# Fitting an antibody to profilin

The starting design is an antibody Fv modelled against profilin, an actin-binding protein, here from Dictyosteliales.

Target: MIERKDKFYKEFLENNLFYATIILNLNGASIAYNKSPQMGEADQIIKGFKNIKKWNTIQLMGEQYNIYIRENNRVYGQNEKHGCIVVKTKKAYIIGVYIKKLELLPRVSYMEKFCKTYEEEDIIKADEKEKFVF

Starting design: VH: QVQLVQSGAEVKKPGASVKVSCKASGYTSPLAVIHWVRQAPGQGLEWMGETLLYYGPETYNEKFKGKATMTRDTSTSTAYMELSSLRSEDTAVYYCTIRDLRRGGLRYWGQGTLVTVSS VL: DIVMTQTPLSLSVTPGQPASISCRSSQSLLVSDGDSFLEWYLQKPGQSPKLLIYKASNRASGVPDRFSGSGSGTDFTLKISRVEAEDVGVYYCFQVLQSPLTFGQGTKLEIK

Backbone model:
Amino acid sequence: MIERKDKFYKEFLENNLFYATIILNLNGASIAYNKSPQMGEADQIIKGFKNIKKWNTIQLMGEQYNIYIRENNRVYGQNEKHGCIVVKTKKAYIIGVYIKKLELLPRVSYMEKFCKTYEEEDIIKADEKEKFVF
Amino acid sequence: QVQLVQSGAEVKKPGASVKVSCKASGYTSPLAVIHWVRQAPGQGLEWMGETLLYYGPETYNEKFKGKATMTRDTSTSTAYMELSSLRSEDTAVYYCTIRDLRRGGLRYWGQGTLVTVSS
Amino acid sequence: DIVMTQTPLSLSVTPGQPASISCRSSQSLLVSDGDSFLEWYLQKPGQSPKLLIYKASNRASGVPDRFSGSGSGTDFTLKISRVEAEDVGVYYCFQVLQSPLTFGQGTKLEIK
């Protein structure tokens, strides 16, 4: 269990698909990240998901993104350099930032698998006491 | 149930332009990506680019930047590929094809549009 | 750019015999979740290409089970356990990890 959880976070934080990876609990506290979010970014994400149809921009690590897809509990954004996928799960906000020229398909596939696994595991209780930083 | 119907064959002179259409029916996913693939006579398949069917960003194979322009009409679920400054080397069959980002593979293909450029 | 190299480029097979086509990528197509982003297509004479396999080993809906894909990373194989007359055409591997997306050269399969 512990070894499986540690491997699970390492893969998310060290994968070659995303430039940056961040997990926030539903209150906005950082659970794990390889690039630090800035002050206020979590609150904007919480507010954004409360009115997703009117949510047009998202800030991540000081960079602004235009949201171009809003679907269920998921938004896709982009700017000149990067794209982002932000998913609200039942337990956390899962955030991936990638280099814009890279293909979306592998990143969508990875996030779908990761978020499904995250919701199926009792990870949040342990994660609130632990942070992974690169 | 998803069907892609392309516009008919075109014969063009060098220097002209052509706009190939690809109408998608029975497909409504916001994660649908249209890809364009060409096949010169007797040759293999060559990827030209992709765009989300209903949203903005296009990605071009660098080889075709300046030659090809992808556009769309979201009200009719139609994608377009315009080829400019046609040359004889642009003679090929042009395919449109769709991938849904939550499912693997280019699952639906148009019938192909032959563009012939003759001097 | 990721270069996709198919071998052989041409294959002549007696009906009922197996066939095997190799595809090698110049860079790994493997991502950390264990998926390899490699697809296989068949273009029958006079037709549009048709998806056979995605993520290296997953058979698309409606594809006969005599077709199987295997491999990971840089080396991939498409196998046809018993070739039938309808299997004639050109087989392409296709990487979908990184733009520009690239096809192999194609392998023409013919019946002896």

Binder residues carry H: or L: for the heavy or light chain, and target residues have no prefix. Numbering runs sequentially along each chain.

Both chains meet the target helix running from Leu104 to Lys113. The heavy chain also covers the strands bearing Tyr68, Ile69 and Tyr76, while the light chain reaches loops around Leu17 and Glu103. All structures and binding effects here are computed estimates that only experiments could confirm. Each round is compared with the working design, the best so far.

## CDR-L1 and the target's strands

L:Val31 rests against Leu17. If L:V31G were the only change, would predicted binding stay the same? No, it would drop sharply. Glycine makes no steady contact, although L:Ser32 now reaches Asn16 and Leu17. Removing the side chain probably costs hydrophobic contact and loosens the loop.

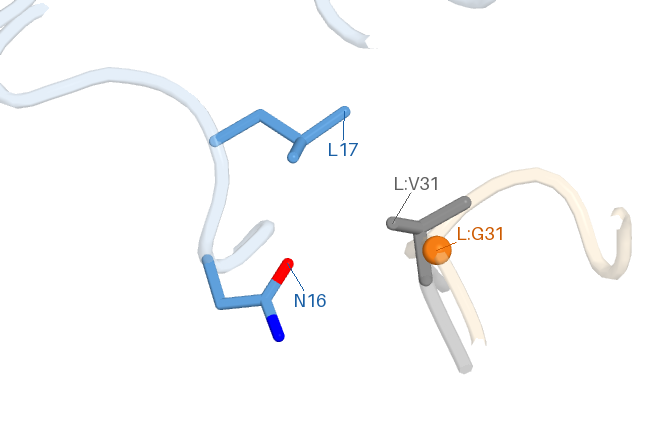
L:V31G near Asn16 and Leu17, with the old side chain gray, the new one orange and target residues blue. Throughout, dashed lines are the polar contacts of just the one model drawn; a bond that most other predictions lack is treated as absent in the text.

H:Pro57 touches Gln78, and L:Phe37 lies against Leu105, Pro106 and Ser109. Does H:P57V + L:F37Y help, hurt or do neither? It hurts predicted binding. The valine meets Tyr68 instead, while the tyrosine keeps Pro106 and hydrogen-bonds to Ser109. Three binder residues lose touch with Leu105, which may explain the decline, but this round cannot separate the two replacements.

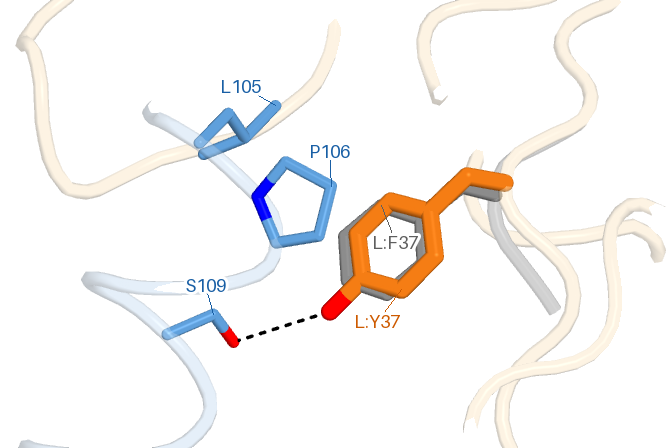
L:F37Y beside Leu105, Pro106 and Ser109.

H:Leu31 contacts Tyr76, and L:Asp33 contacts Tyr110 and Lys113. If we make H:L31I + L:D33S, do we lose affinity? Yes, computed affinity falls. The isoleucine shifts to Ile69, and the serine keeps only Tyr110. Losing a negative charge beside Lys113 is a plausible cost, though the heavy-chain change could also matter.

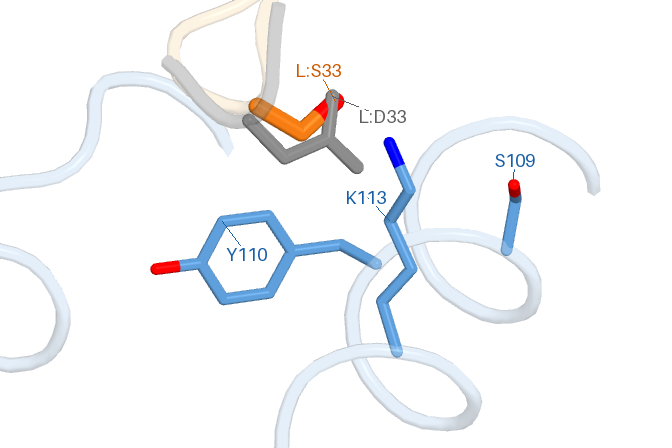
L:D33S with Ser109, Tyr110 and Lys113.

## CDR-H3 and the face of the helix

H:Leu101 nestles against Leu104, Leu105 and Val108, and L:Val31 covers Leu17. Does H:L101D + L:V31A gain or lose affinity? It is predicted to lose a great deal, and no reliable binding arrangement emerges. A carboxylate is costly to bury among hydrocarbon side chains, and alanine offers Leu17 less surface, so either could contribute.

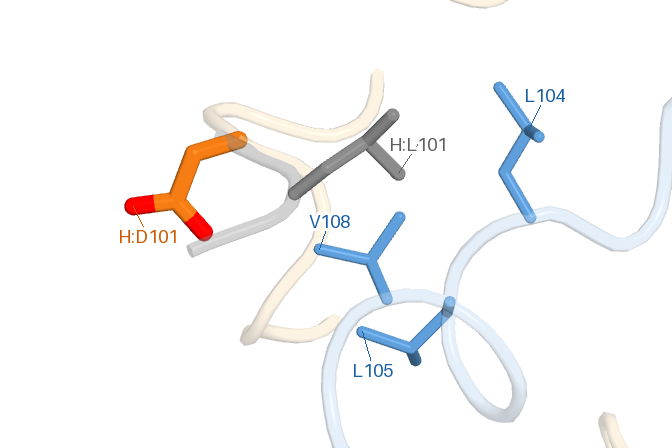
H:L101D with Leu104, Leu105 and Val108.

H:Arg99 leans on Leu105. With H:R99P as the sole difference, would binding hold? No, predicted binding is far weaker, and the antibody's position becomes uncertain. Proline lacks arginine's reach and restricts the backbone, so it may distort CDR-H3.

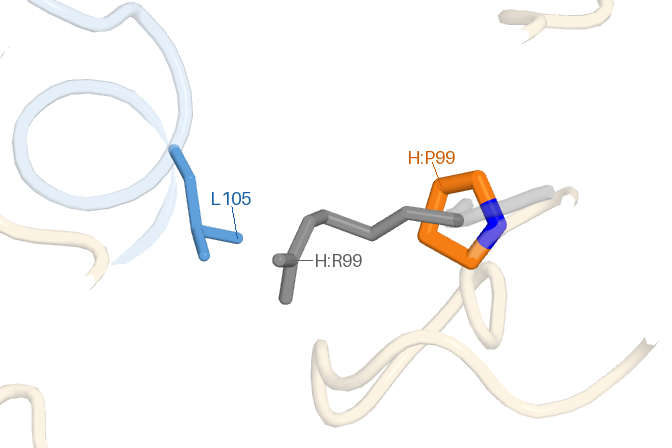
H:R99P beside Leu105, with the variant overlaid on the earlier design's pose.

Back at H:Leu101, which touches Leu104, Leu105 and Val108, how does H:L101F rate? It hurts in the prediction. The ring keeps Leu104 and Val108, leaves Leu105 and reaches Ile69 and Tyr76. Its neighbor H:Leu31 comes away from Tyr76. The new contacts do not explain the loss, but a large, flat ring may simply fit poorly here.

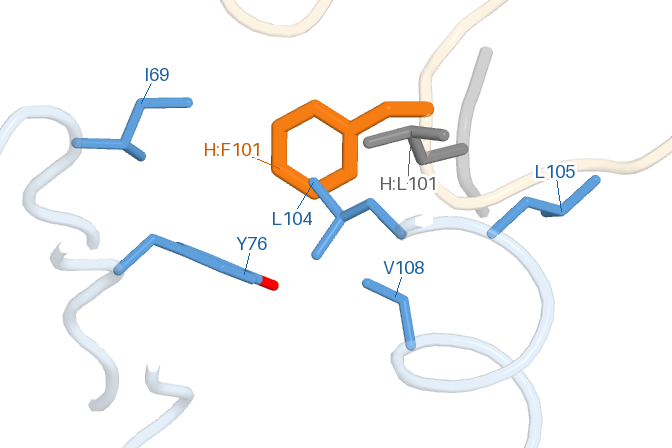
H:L101F among Ile69, Tyr76, Leu104, Leu105 and Val108.

## Around Leu105 and the Glu103 loop

L:Phe37 sits against Leu105, Pro106 and Ser109. If we make L:F37Y alone, do we lose affinity? Yes, predicted affinity falls steeply, further than when H:P57V accompanies it. Tyrosine still touches Leu105 and Pro106 and hydrogen-bonds to Ser109, so the contacts offer little explanation. Perhaps that bond cannot repay the cost of taking the hydroxyl out of water.

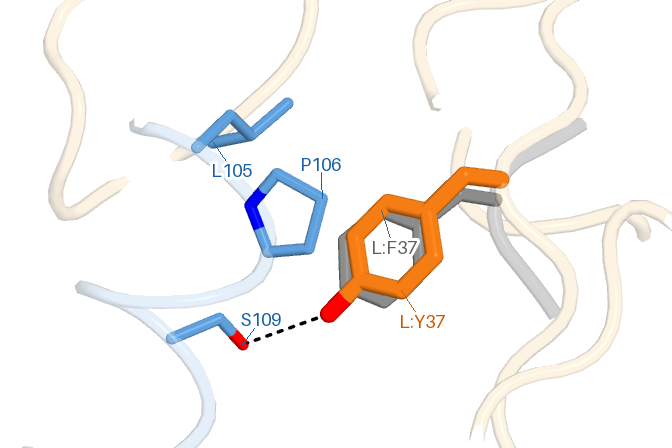
L:F37Y on its own, next to Leu105, Pro106 and Ser109.

L:Ser99 touches Glu103. Does L:S99I gain or lose affinity? Neither: computed affinity is about the same, and the working design keeps serine. Isoleucine adds contact with Leu102, but extra hydrophobic surface seems to count for little at this loop.

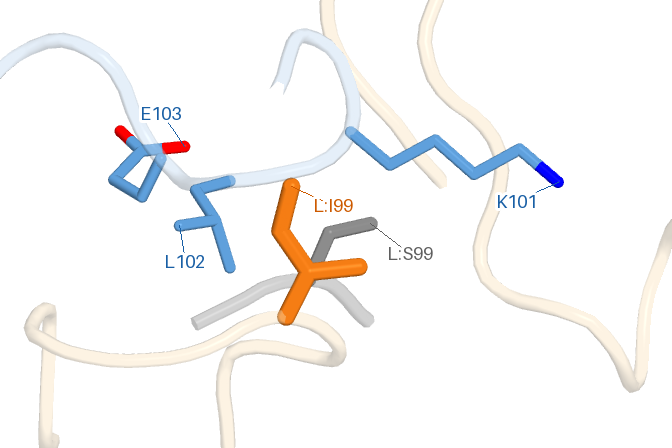
L:S99I alongside Lys101, Leu102 and Glu103.

L:Val96 also contacts Leu105. Would L:V96D alone leave binding unchanged? No, the predicted loss is large, and the complex cannot be modelled with confidence. The likely problem is a charge pressed against a leucine, which offers it no polar partner.

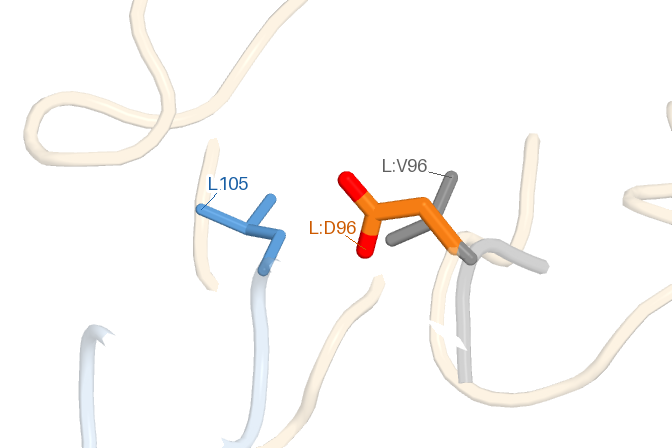
L:V96D near Leu105.

## The heavy chain between helix and strands

H:Leu101 fills the space by Leu104, Leu105 and Val108. Is H:L101E helpful, harmful or neutral? It is very harmful to predicted binding, leaving no dependable pose. This time the acid comes alone, which supports the idea that this hydrophobic patch tolerates negative charge poorly.

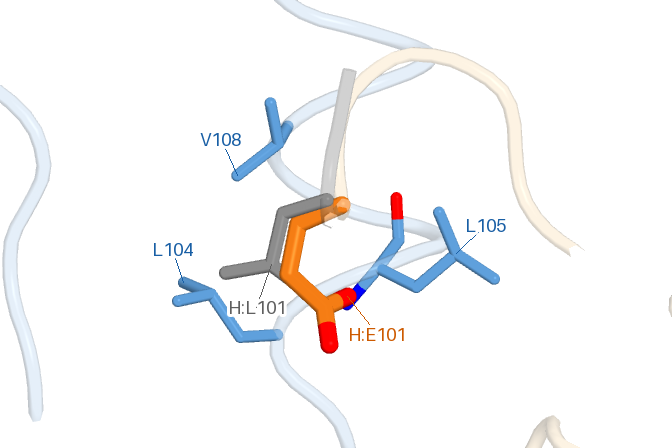
H:L101E with Leu104, Leu105 and Val108.

H:Leu52 lies against Tyr68. If we make H:L52F, does affinity suffer? No, predicted affinity rises, and the replacement enters the working design. Phenylalanine spans Tyr68, Ile69 and Leu104, while H:Tyr55 withdraws from the first two. The broader ring probably covers this hydrophobic strand surface better.

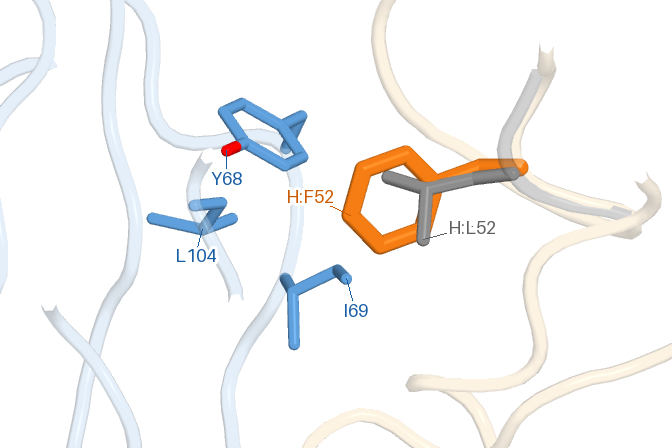
H:L52F against Tyr68, Ile69 and Leu104.

## The light chain along the helix and its loop

L:Phe37 still meets Leu105, Pro106 and Ser109. Does L:F37W gain or lose affinity? Neither, by the prediction, so phenylalanine stays. Tryptophan touches the same residues. Backbone hydrogen bonds appear to Asn16, Lys101 and Glu103, while the bond from L:Lys55 to Ser109 disappears, as does the contact between L:Val96 and Leu105. Since a larger ring fits, size alone seems unlikely to explain tyrosine's result.

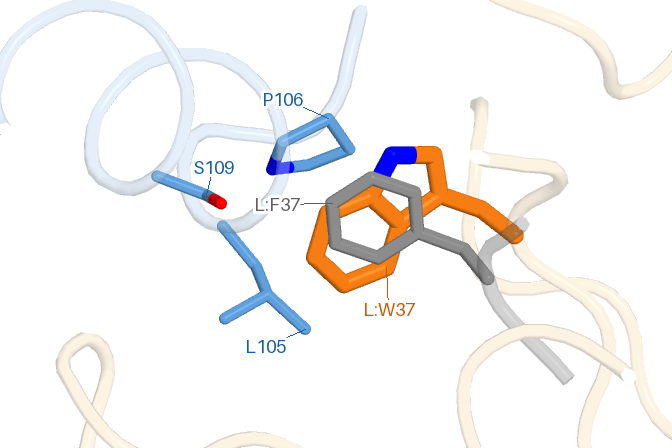
L:F37W beside Leu105, Pro106 and Ser109.

L:Leu97 rests on Pro106. If L:L97E were the only difference, would binding remain the same? No, it is predicted to strengthen, and the glutamate is carried forward. It forms a salt bridge with Arg107, and its backbone hydrogen-bonds to that of Glu103. Next door, L:Gln98 settles against Lys101 and Leu102. Unlike the acids tried near Leu105, this one finds a positive partner, which probably accounts for the gain.

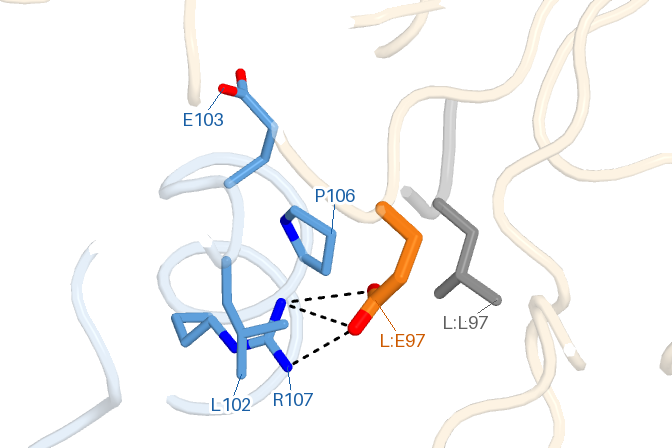
L:L97E with Leu102, Glu103, Pro106 and Arg107.

L:Ser99 now shares a backbone hydrogen bond with the target's Lys101, and L:Leu101 touches Glu103. How does L:S99G + L:L101R rate? It hurts predicted binding badly. Glycine keeps that bond and adds one to Glu103, and arginine forms a salt bridge with Glu103, although L:Gln98 loses Leu102. These contacts hardly explain the drop. A floppier loop or a crowded arginine could be responsible, but neither replacement is tested alone.

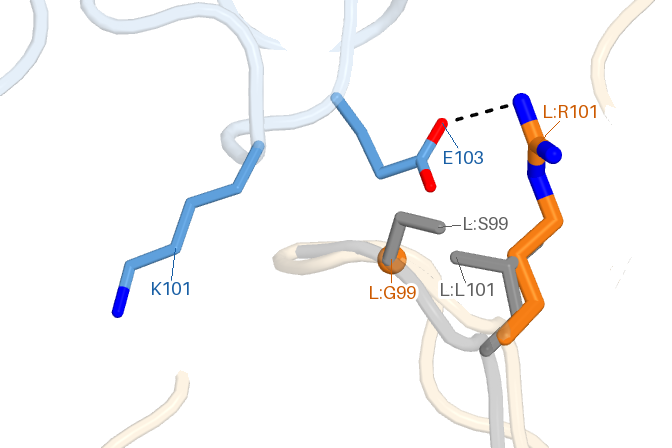
L:S99G + L:L101R near the target's Lys101 and Glu103.

H:Leu101 contacts Leu104, Leu105 and Val108, and L:Phe37 contacts Leu105, Pro106 and Ser109. If we make H:L101I + L:F37W, do we lose affinity? No, we gain it in the prediction, and both replacements are kept. Isoleucine sits against Tyr76 and Leu104, and tryptophan retains phenylalanine's partners. H:Arg102 reaches Val108 and no longer lies near the like-charged Arg74. Tryptophan's earlier neutral result hints that isoleucine matters, but that test preceded L:L97E, so the credit stays with the pair.

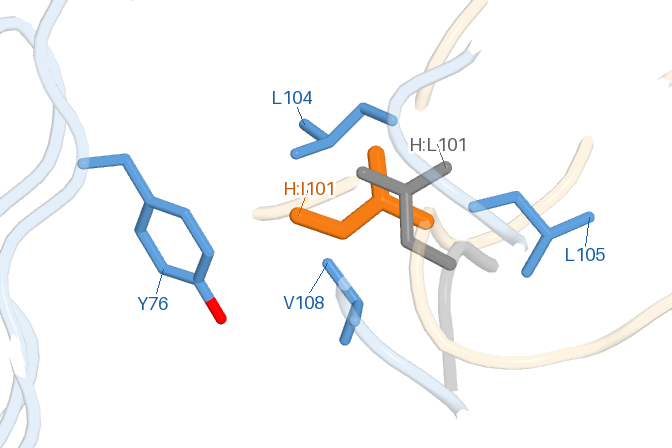
H:L101I among Tyr76, Leu104, Leu105 and Val108.

## What this profilin surface asks for

The best design combines H:L52F + H:L101I + L:F37W + L:L97E. It is predicted to bind far better than the start, with a confidently modelled interface.

Final design: VH: QVQLVQSGAEVKKPGASVKVSCKASGYTSPLAVIHWVRQAPGQGLEWMGETFLYYGPETYNEKFKGKATMTRDTSTSTAYMELSSLRSEDTAVYYCTIRDIRRGGLRYWGQGTLVTVSS VL: DIVMTQTPLSLSVTPGQPASISCRSSQSLLVSDGDSWLEWYLQKPGQSPKLLIYKASNRASGVPDRFSGSGSGTDFTLKISRVEAEDVGVYYCFQVEQSPLTFGQGTKLEIK

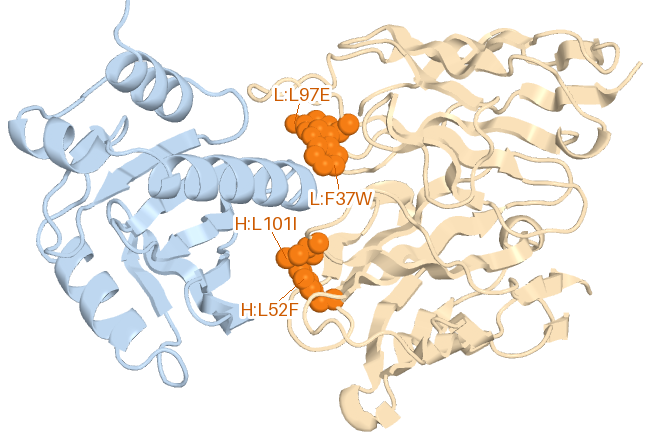
The final complex, with the target pale blue, the binder pale orange and side chains that differ from the start as orange spheres.

The predictions favor a hydrophobic center over Leu104, Leu105 and Pro106. That means leucine or isoleucine at H:101, valine at L:96, and phenylalanine or tryptophan at L:37, with H:Arg99 kept against Leu105. Farther out, they favor phenylalanine at H:52 over Tyr68 and Ile69, and valine at L:31 against Leu17. Acids suit places with a positive partner: L:Glu97 pairs with Arg107, and L:Asp33 and L:Asp35 pair with Lys113. L:99 accepts serine or isoleucine.

The predictions argue against acids at H:101 or L:96, phenylalanine at H:101, proline at H:99, tyrosine at L:37, glycine at L:31, and the combination of L:Gly99 with L:Arg101. On this surface, an added hydrogen bond or salt bridge does not by itself promise better predicted binding.